# Shaping a minibinder for the immunity protein Imm1

The target is the immunity protein Imm1 from Actinomycetes, possibly a single domain of it. Its site is mainly a set of strands bordered by loops, and the binder is a helical miniprotein of 80 residues.

Target sequence: MWVMHTGTDTVRAPSRDTMFRAIQAATSHGQGEIWLEHRDGPALGIVLGQTRAMVLRLEEAGDAGYHAVDLTAAPIPSDTYTLSNGQVDEYDDRDTVNAHHVLSIVDHFLATGERWTGVVWHNDGEDP

Starting binder sequence: DNLVREVVKEVIKEMKASGDLPADLVLSALEMEYIFKTVAGRLRAAGKSSREDIRTATRNFLLELVDSGQIDEWNAFNQQ

Modelled complex:
């Protein structure tokens, strides 16, 4: 069973269409934090900026996990990201992906529980 | 910061064992990330980084969440 967190809203067992519409809405607004979580399984976190997204895949809550990277992008931030708690973060562009990849990442994750191989992923659990 | 994550998870376990948090507490991925980010942000604003500083900041924040009713609200939803 999936749970979707969108800011202060939490939706139990959302349809695929509901999840995709939430992602598309956040992308259009250029802001938002969305989490898709399987009941005893993996979670995918997405923080949307104006044109980019920080994407995190965890095996379970609290893990360091993996984040999607863009090896063609600079190791400097060009976007800002507003988290659900109101905190504004900056991520280096290399540690984010173009937002147009998000639906592919989500589609693959919902189908398989795994990281989409159309982007590169960094293992945050092996950071010093 | 992996140190912050490690220490936050340790403090949650300790507080569940001591009764300061519900023994059956379940936190979602978003809730855990919220805790990590808030603790890290407070430490950064205070210029602190030691393991003991992380423990203190974590305990204090979790107790704020208990006192506001947020922990019970999250747990009730997550237990469904």

The structures and binding effects described here may be plausible, but all are predictions rather than measurements. Each trial makes substitutions in the best binder so far, called the reference, and is compared with it.

## The target's loops and the binder's helices

Q: What does R5T, in helix 1, do to the starting design?

A: Predicted affinity falls, so the start remains the reference. Binder Arg5 hydrogen-bonds to the backbone of target Asp63 and rests against Ala64. Threonine, probably too short to reach this loop, makes no lasting contact, and binder Met32 also loses touch with target Ala61.

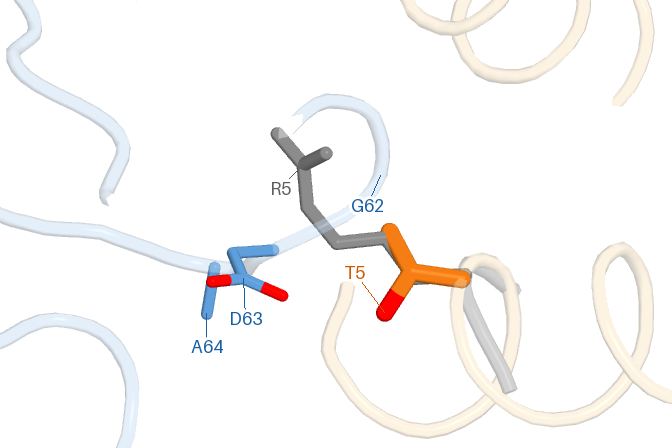
R5T, with the old side chain in gray, the new one in orange and target Gly62, Asp63 and Ala64 in blue. Here and below, any dashes link polar atoms that lie close in one sampled model; only those that persist from model to model count as bonds in the text.

Q: How does Y34T, in helix 2, fare?

A: It ranks better and becomes the reference. Binder Tyr34 lies against target Asn85, which the smaller threonine only grazes, while binder Ala29 gains packing against target Glu37. The helix may settle differently, since the contact at position 34 does not itself explain the gain.

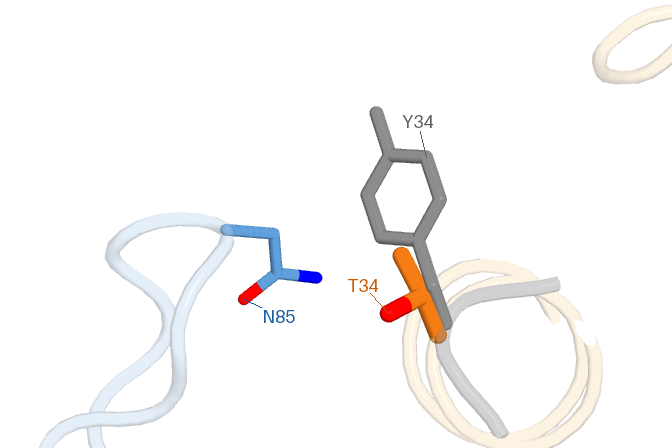
Y34T beside target Asn85.

Q: What follows from R5E/F36K/F77I, spread over helices 1, 2 and 4?

A: The variant scores far below the reference. Binder Phe77 covers target Val3, Thr10 and Arg12, whereas isoleucine packs against Thr10 alone, keeping the backbone bond to Arg12. Binder Glu5 loses the bond to target Asp63; binder Lys36 leaves target Gly62 and, like binder Lys9, engages Asp63. Hydrogen bonds from binder Asn2 and Lys9 to the target backbone also disappear. Losing the ring plausibly matters, but its share cannot be separated.

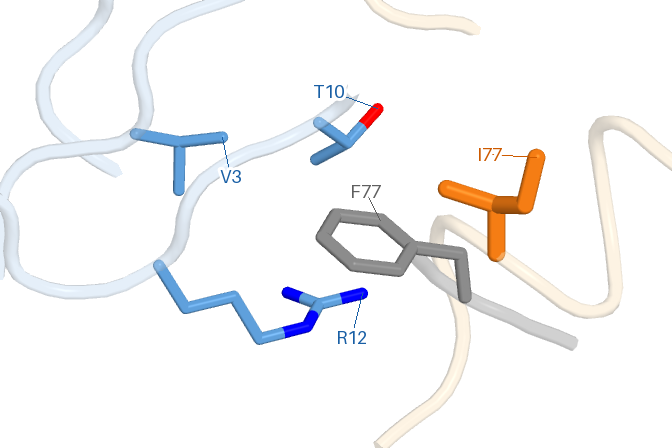
F77I with target Val3, Thr10 and Arg12.

## The strand surface around target Trp35

Q: Does L30Y, early in helix 2, change the prediction?

A: Predicted affinity rises, and Tyr30 is carried forward. Leucine contacts target His5, Glu33 and Trp35. Tyrosine keeps His5 and Trp35, exchanges Glu33 for Ser84, and gains a backbone hydrogen bond to target Glu37. A ring with a polar tip seems well suited to two aromatic neighbours and a serine.

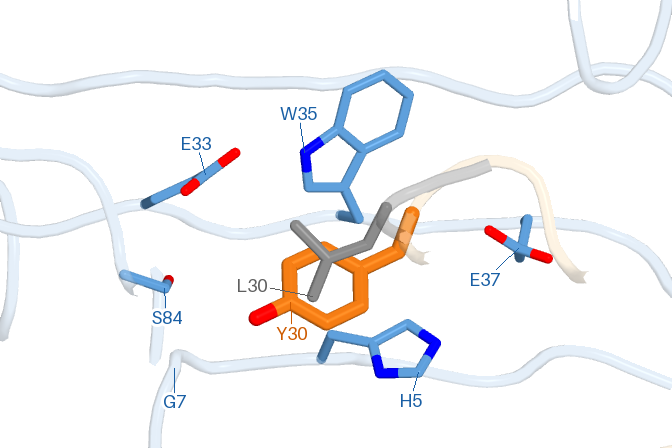
L30Y among target His5, Glu33, Trp35, Glu37 and Ser84.

Q: What about N2D/Y30E/G41A, in helices 1 and 2?

A: The calculation strongly disfavors it. Binder Glu30 still meets target His5 and Trp35, but loses Ser84 and brings a negative charge near target Glu33. Binder Asp2 loses the bonds that asparagine makes to the backbone of target Asp124 and Asp127. Position 41 skims target Gln87 either way. Both new acids are plausible causes on this acidic surface.

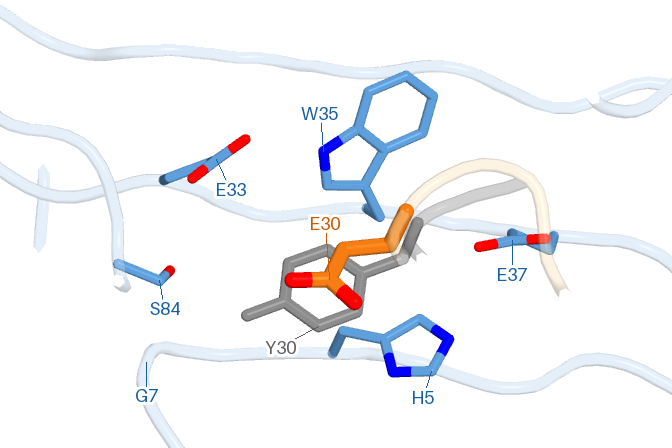
Y30E with target His5, Glu33, Trp35 and Ser84.

## Charged residues across the site

Q: What happens with R44Q, farther along helix 2?

A: Predicted affinity is about unchanged, and the reference stays. Binder Arg44 forms a salt bridge with target Asp89, while neutral glutamine finds no stable partner. The bridge apparently adds little, perhaps because water satisfies these charges nearly as well.

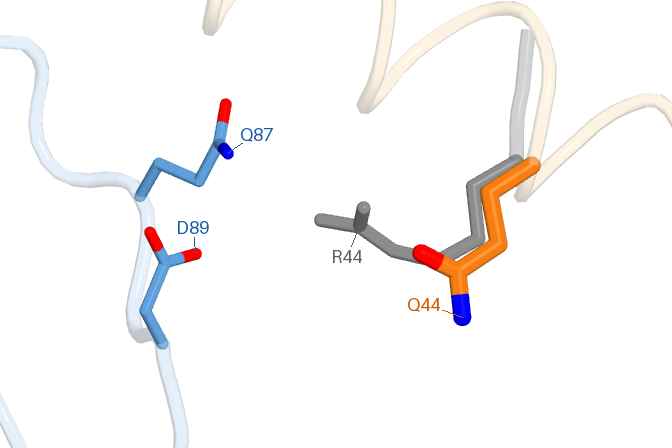
R44Q near target Gln87 and Asp89.

Q: And Q80D, at the binder's C terminus?

A: It ranks about level and is not kept. Binder Gln80 leans on target Arg12 and hydrogen-bonds to it. Aspartate preserves the packing and forms a salt bridge instead, so either polar partner seems to serve.

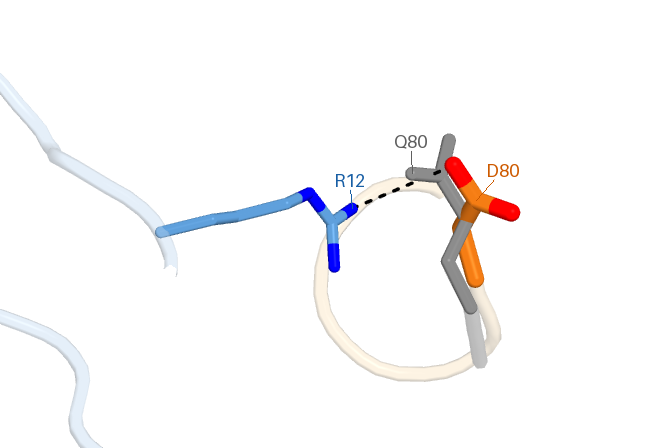
Q80D beside target Arg12.

Q: How does E33D/T34Y/Q79N, in helices 2 and 4, compare?

A: It scores above the reference and replaces it. The restored binder Tyr34 lies against target Ser84 and Asn85, where threonine has no lasting contact. Binder Asp33 keeps the packing against target Trp35 but sits near the like charge of target Glu33. Position 79 has no steady partner before or after, and binder Arg5 loses its bond to target Asp63. Tyrosine may fit position 34 better now that binder Tyr30 is present, though no substitution is isolated here.

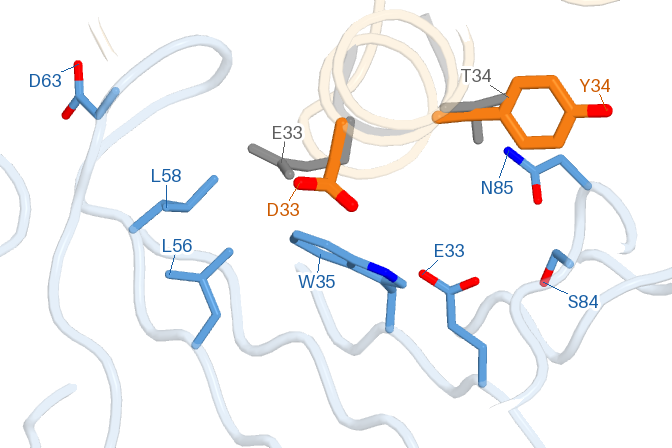
E33D/T34Y with target Glu33, Trp35, Ser84 and Asn85.

Q: Where does R5F/K9E/K37A, replacing basic residues in helices 1 and 2, rank?

A: It ranks far worse. Binder Phe5 still touches the target's Gly62 loop, but Glu9 cannot donate lysine's hydrogen bond to that backbone. Binder Ala37 keeps its backbone bond to target Gln87 and loses the packing on Leu83. Contacts from binder Asn2, Met32 and Tyr34 also go, suggesting a widespread loosening.

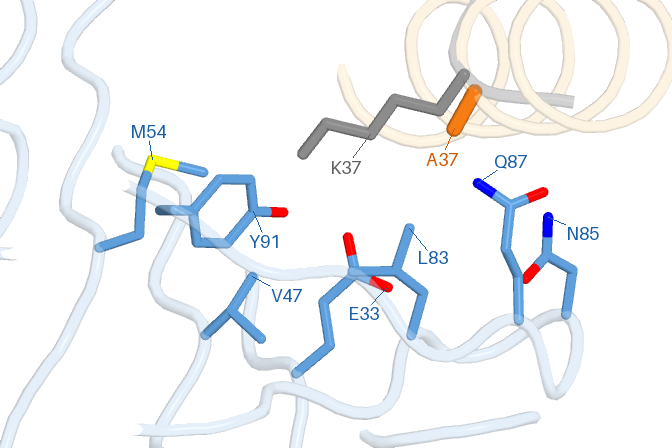
K37A with target Leu83, Asn85, Gln87 and their neighbours.

## Along helix 2 and across to target Arg12

Q: What does the calculation make of A29V/T38R/R44L, all in helix 2?

A: Predicted affinity is far lower, and the binder cannot be placed reliably. In the reference, binder Ala29 nestles against target Trp35 and Ala61, binder Thr38 hydrogen-bonds to target Asn85, and binder Arg44 pairs with target Asp89. Since R44Q is tolerated, added bulk at 29 or 38 is the likelier cause, although leucine at 44 is not ruled out.

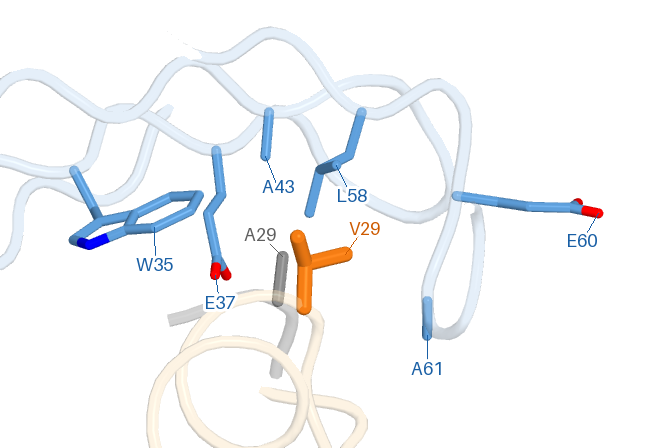
A29V with target Trp35, Glu37 and Ala61.

Q: What is the effect of Y34T/G41W/Q80D, in helix 2 and the tail?

A: The variant scores below the reference. Binder Thr34 gives up target Ser84 and Asn85, binder Trp41 gains packing on target Gln87, and binder Asp80 again pairs with target Arg12. Q80D alone is neutral in an earlier reference, which points toward position 34 or 41 without deciding between them.

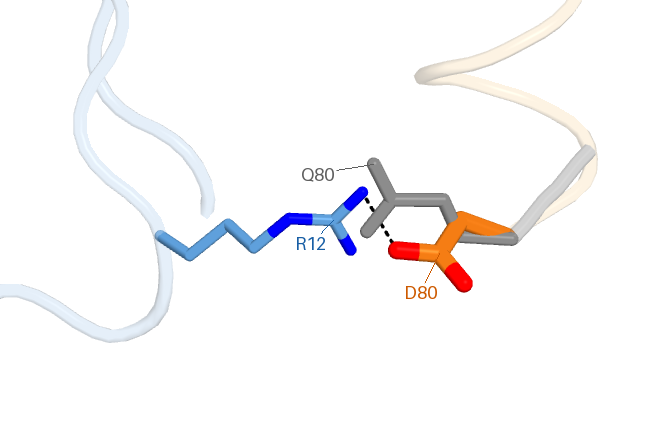
Q80D next to target Arg12.

Q: How does F77Y, adding a hydroxyl in helix 4, turn out?

A: Predicted affinity falls sharply, and no dependable model of the complex emerges. Binder Phe77 sits on target Val3, Thr10 and Arg12. A hydroxyl might crowd this patch or be buried without a partner, but there are no reliable new contacts to confirm either idea.

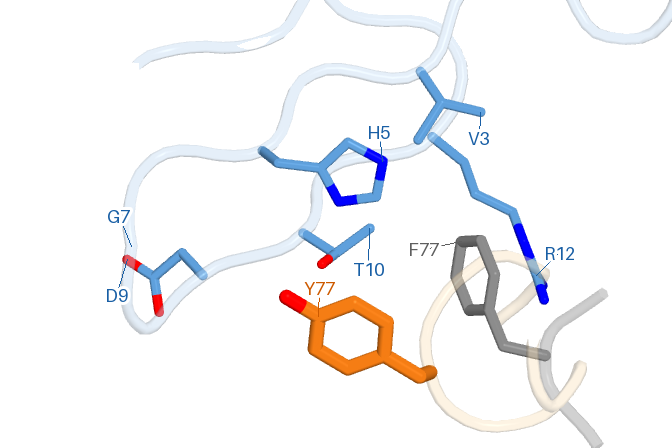
F77Y laid onto the reference's pose, with target Val3, Thr10 and Arg12.

Q: What comes of T38Q, exchanging one polar residue for another in helix 2?

A: It is heavily disfavored by the calculation. Binder Thr38 hydrogen-bonds to target Asn85, which glutamine only brushes, and binder Tyr34 slips off target Ser84. The short threonine probably holds its hydroxyl where a longer, more flexible side chain cannot place its amide.

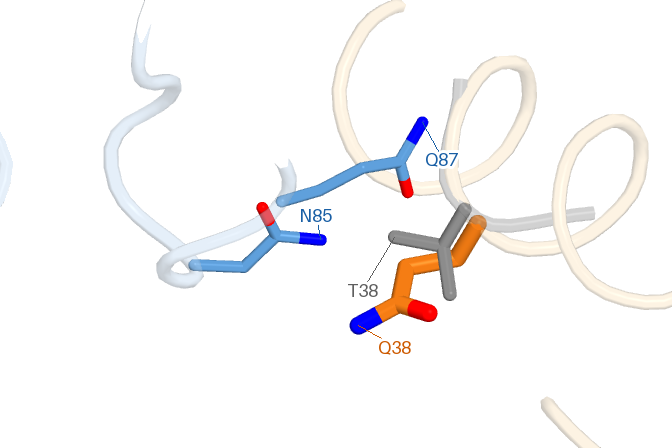
T38Q near target Asn85 and Gln87.

Q: What does F36K, in helix 2, do on its own?

A: It scores about the same, and phenylalanine stays. Lysine gives up the ring's contact with target Gly62, while binder Arg5 gains a bond to that glycine's backbone, possibly compensating. This suggests that the large loss with R5E/F36K/F77I owes more to the other two substitutions.

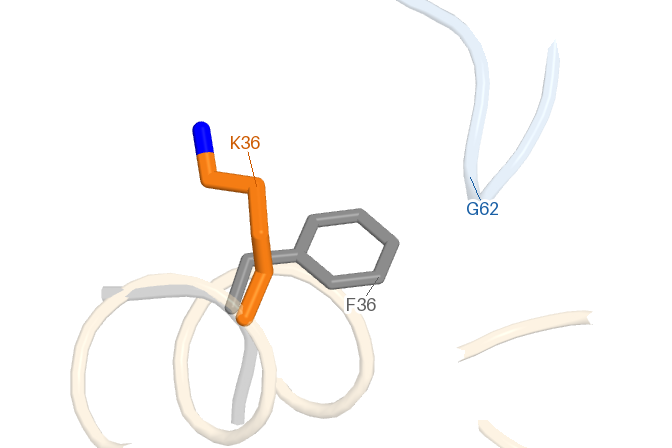
F36K beside target Gly62.

## Target Trp35 and the Gly62 loop

Q: How does the design respond to Y30N, in helix 2?

A: Its predicted affinity is much lower. Asparagine retains the contacts with target His5, Trp35 and Glu37, and even adds a hydrogen bond to Trp35. However, binder positions 30 and 34 both lose target Ser84. A small amide apparently cannot replace the ring's breadth and reach.

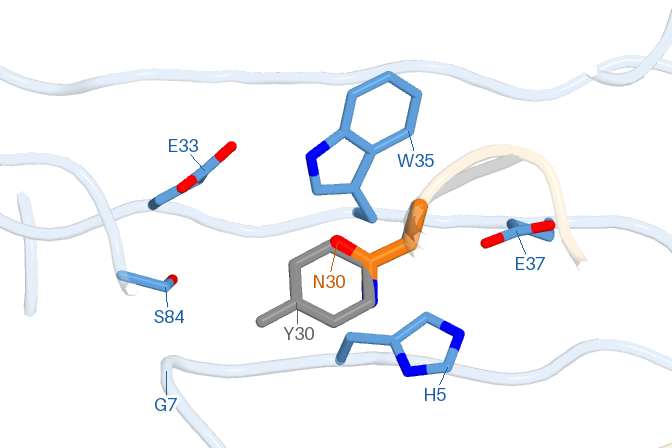
Y30N among target His5, Trp35, Glu37 and Ser84.

Q: What about Y30E/T38A/G41A, along the same helix?

A: It ranks far below the reference, with no trustworthy placement on the target. It removes both the ring that meets target His5, Trp35 and Ser84 and the hydroxyl that bonds to target Asn85. Single substitutions show both binder positions to be sensitive, so either loss could contribute.

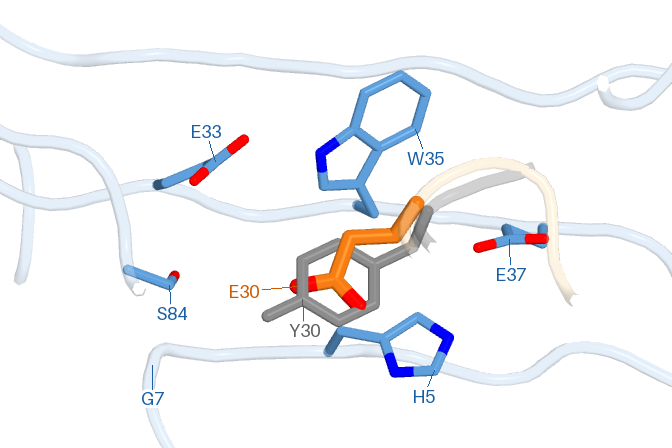
Y30E near target His5, Glu33 and Trp35.

Q: Where does R5E/R44M/F77L, in helices 1, 2 and 4, land?

A: Predicted affinity falls steeply, and the binding arrangement is uncertain. The replaced side chains serve the target's Gly62 loop, Asp89 and the patch around Thr10, respectively. The result fits a need for phenylalanine at binder position 77, though an acid at position 5, near target Asp63, may also cost something.

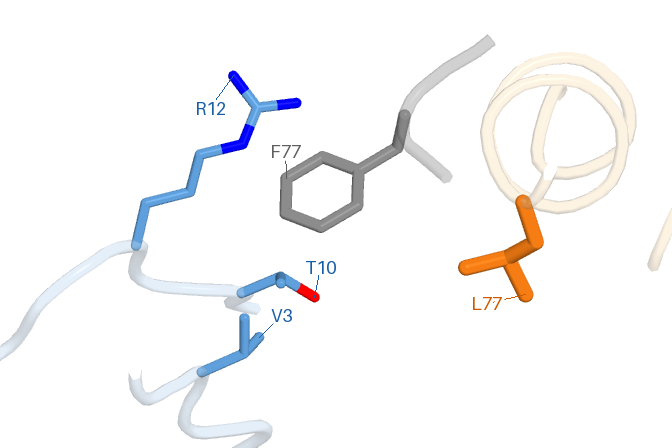
F77L laid onto the reference's pose, with target Val3, Thr10 and Arg12.

Q: What does K9R bring to helix 1?

A: Predicted affinity holds roughly steady, and lysine is retained. Both side chains hydrogen-bond to the backbone of target Gly62, so a long, positively charged donor of either kind appears adequate.

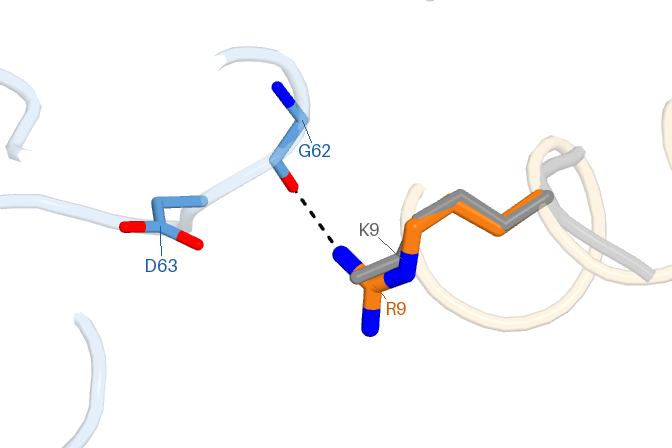
K9R with target Gly62 and Asp63.

Q: How does A29I, at the start of helix 2, fare?

A: It ranks worse and is set aside. Isoleucine keeps alanine's contact with target Ala61 and its backbone bond to Glu37, and adds target Pro42, Ala43, Leu58 and Glu60. Yet it leaves target Trp35, binder Tyr30 loses target Ser84, and binder Gln80 stops packing against target Arg12. The extra bulk probably nudges the binder out of position.

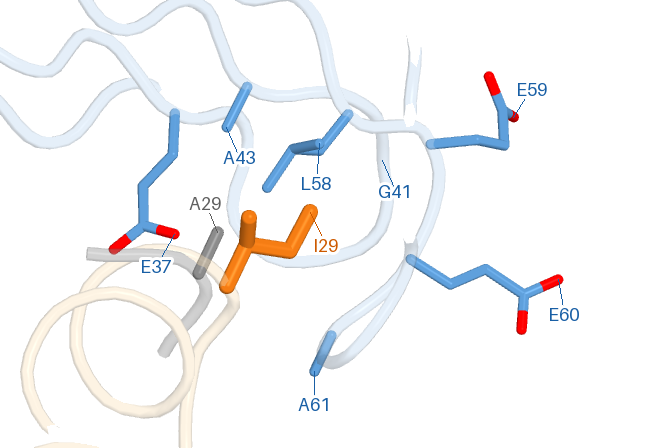
A29I among target Glu37, Ala43, Leu58, Glu60 and Ala61.

## The whole interface

The best design is the reference established by E33D/T34Y/Q79N. It ranks far better than the start, and its interface is predicted with confidence. Because position 34 returns to tyrosine, its net substitutions are L30Y/E33D/Q79N.

Final binder sequence: DNLVREVVKEVIKEMKASGDLPADLVLSAYEMDYIFKTVAGRLRAAGKSSREDIRTATRNFLLELVDSGQIDEWNAFNNQ

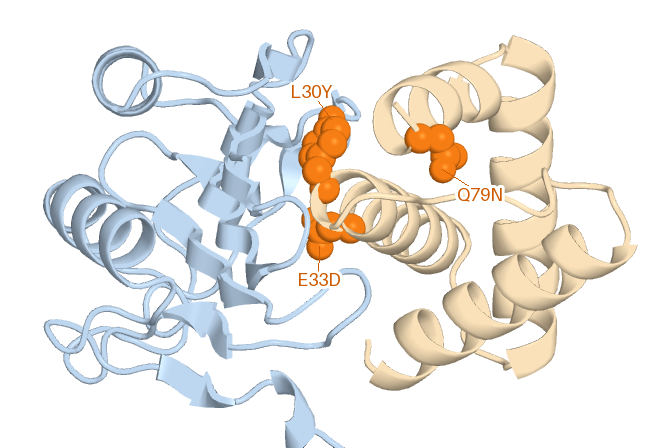
The final complex, with the target in pale blue, the binder in pale orange and the side chains changed by L30Y/E33D/Q79N as orange spheres.

The predictions favor a binder with two aromatic anchors: tyrosine at 30 against target His5, Trp35 and Ser84, and phenylalanine at 77 against target Val3, Thr10 and Arg12. They also favor a small alanine at 29 beside target Trp35, and threonine at 38 to bond with target Asn85. Long, basic side chains at binder positions 5 and 9 suit the target's Gly62 loop. Binder Asn2 and Lys37 may help too, though they are changed only in combinations, and the preference at 34 seems to depend on its neighbours.

Binder positions 36, 44 and 80 each tolerate the single polar substitution tried. The predictions argue against extra bulk at 29, a small amide at 30, a longer side chain at 38, a short one at 5 and even an added hydroxyl at 77. With less certainty, they also disfavor acids at 2, 5, 9 and 30, which face acidic parts of the target.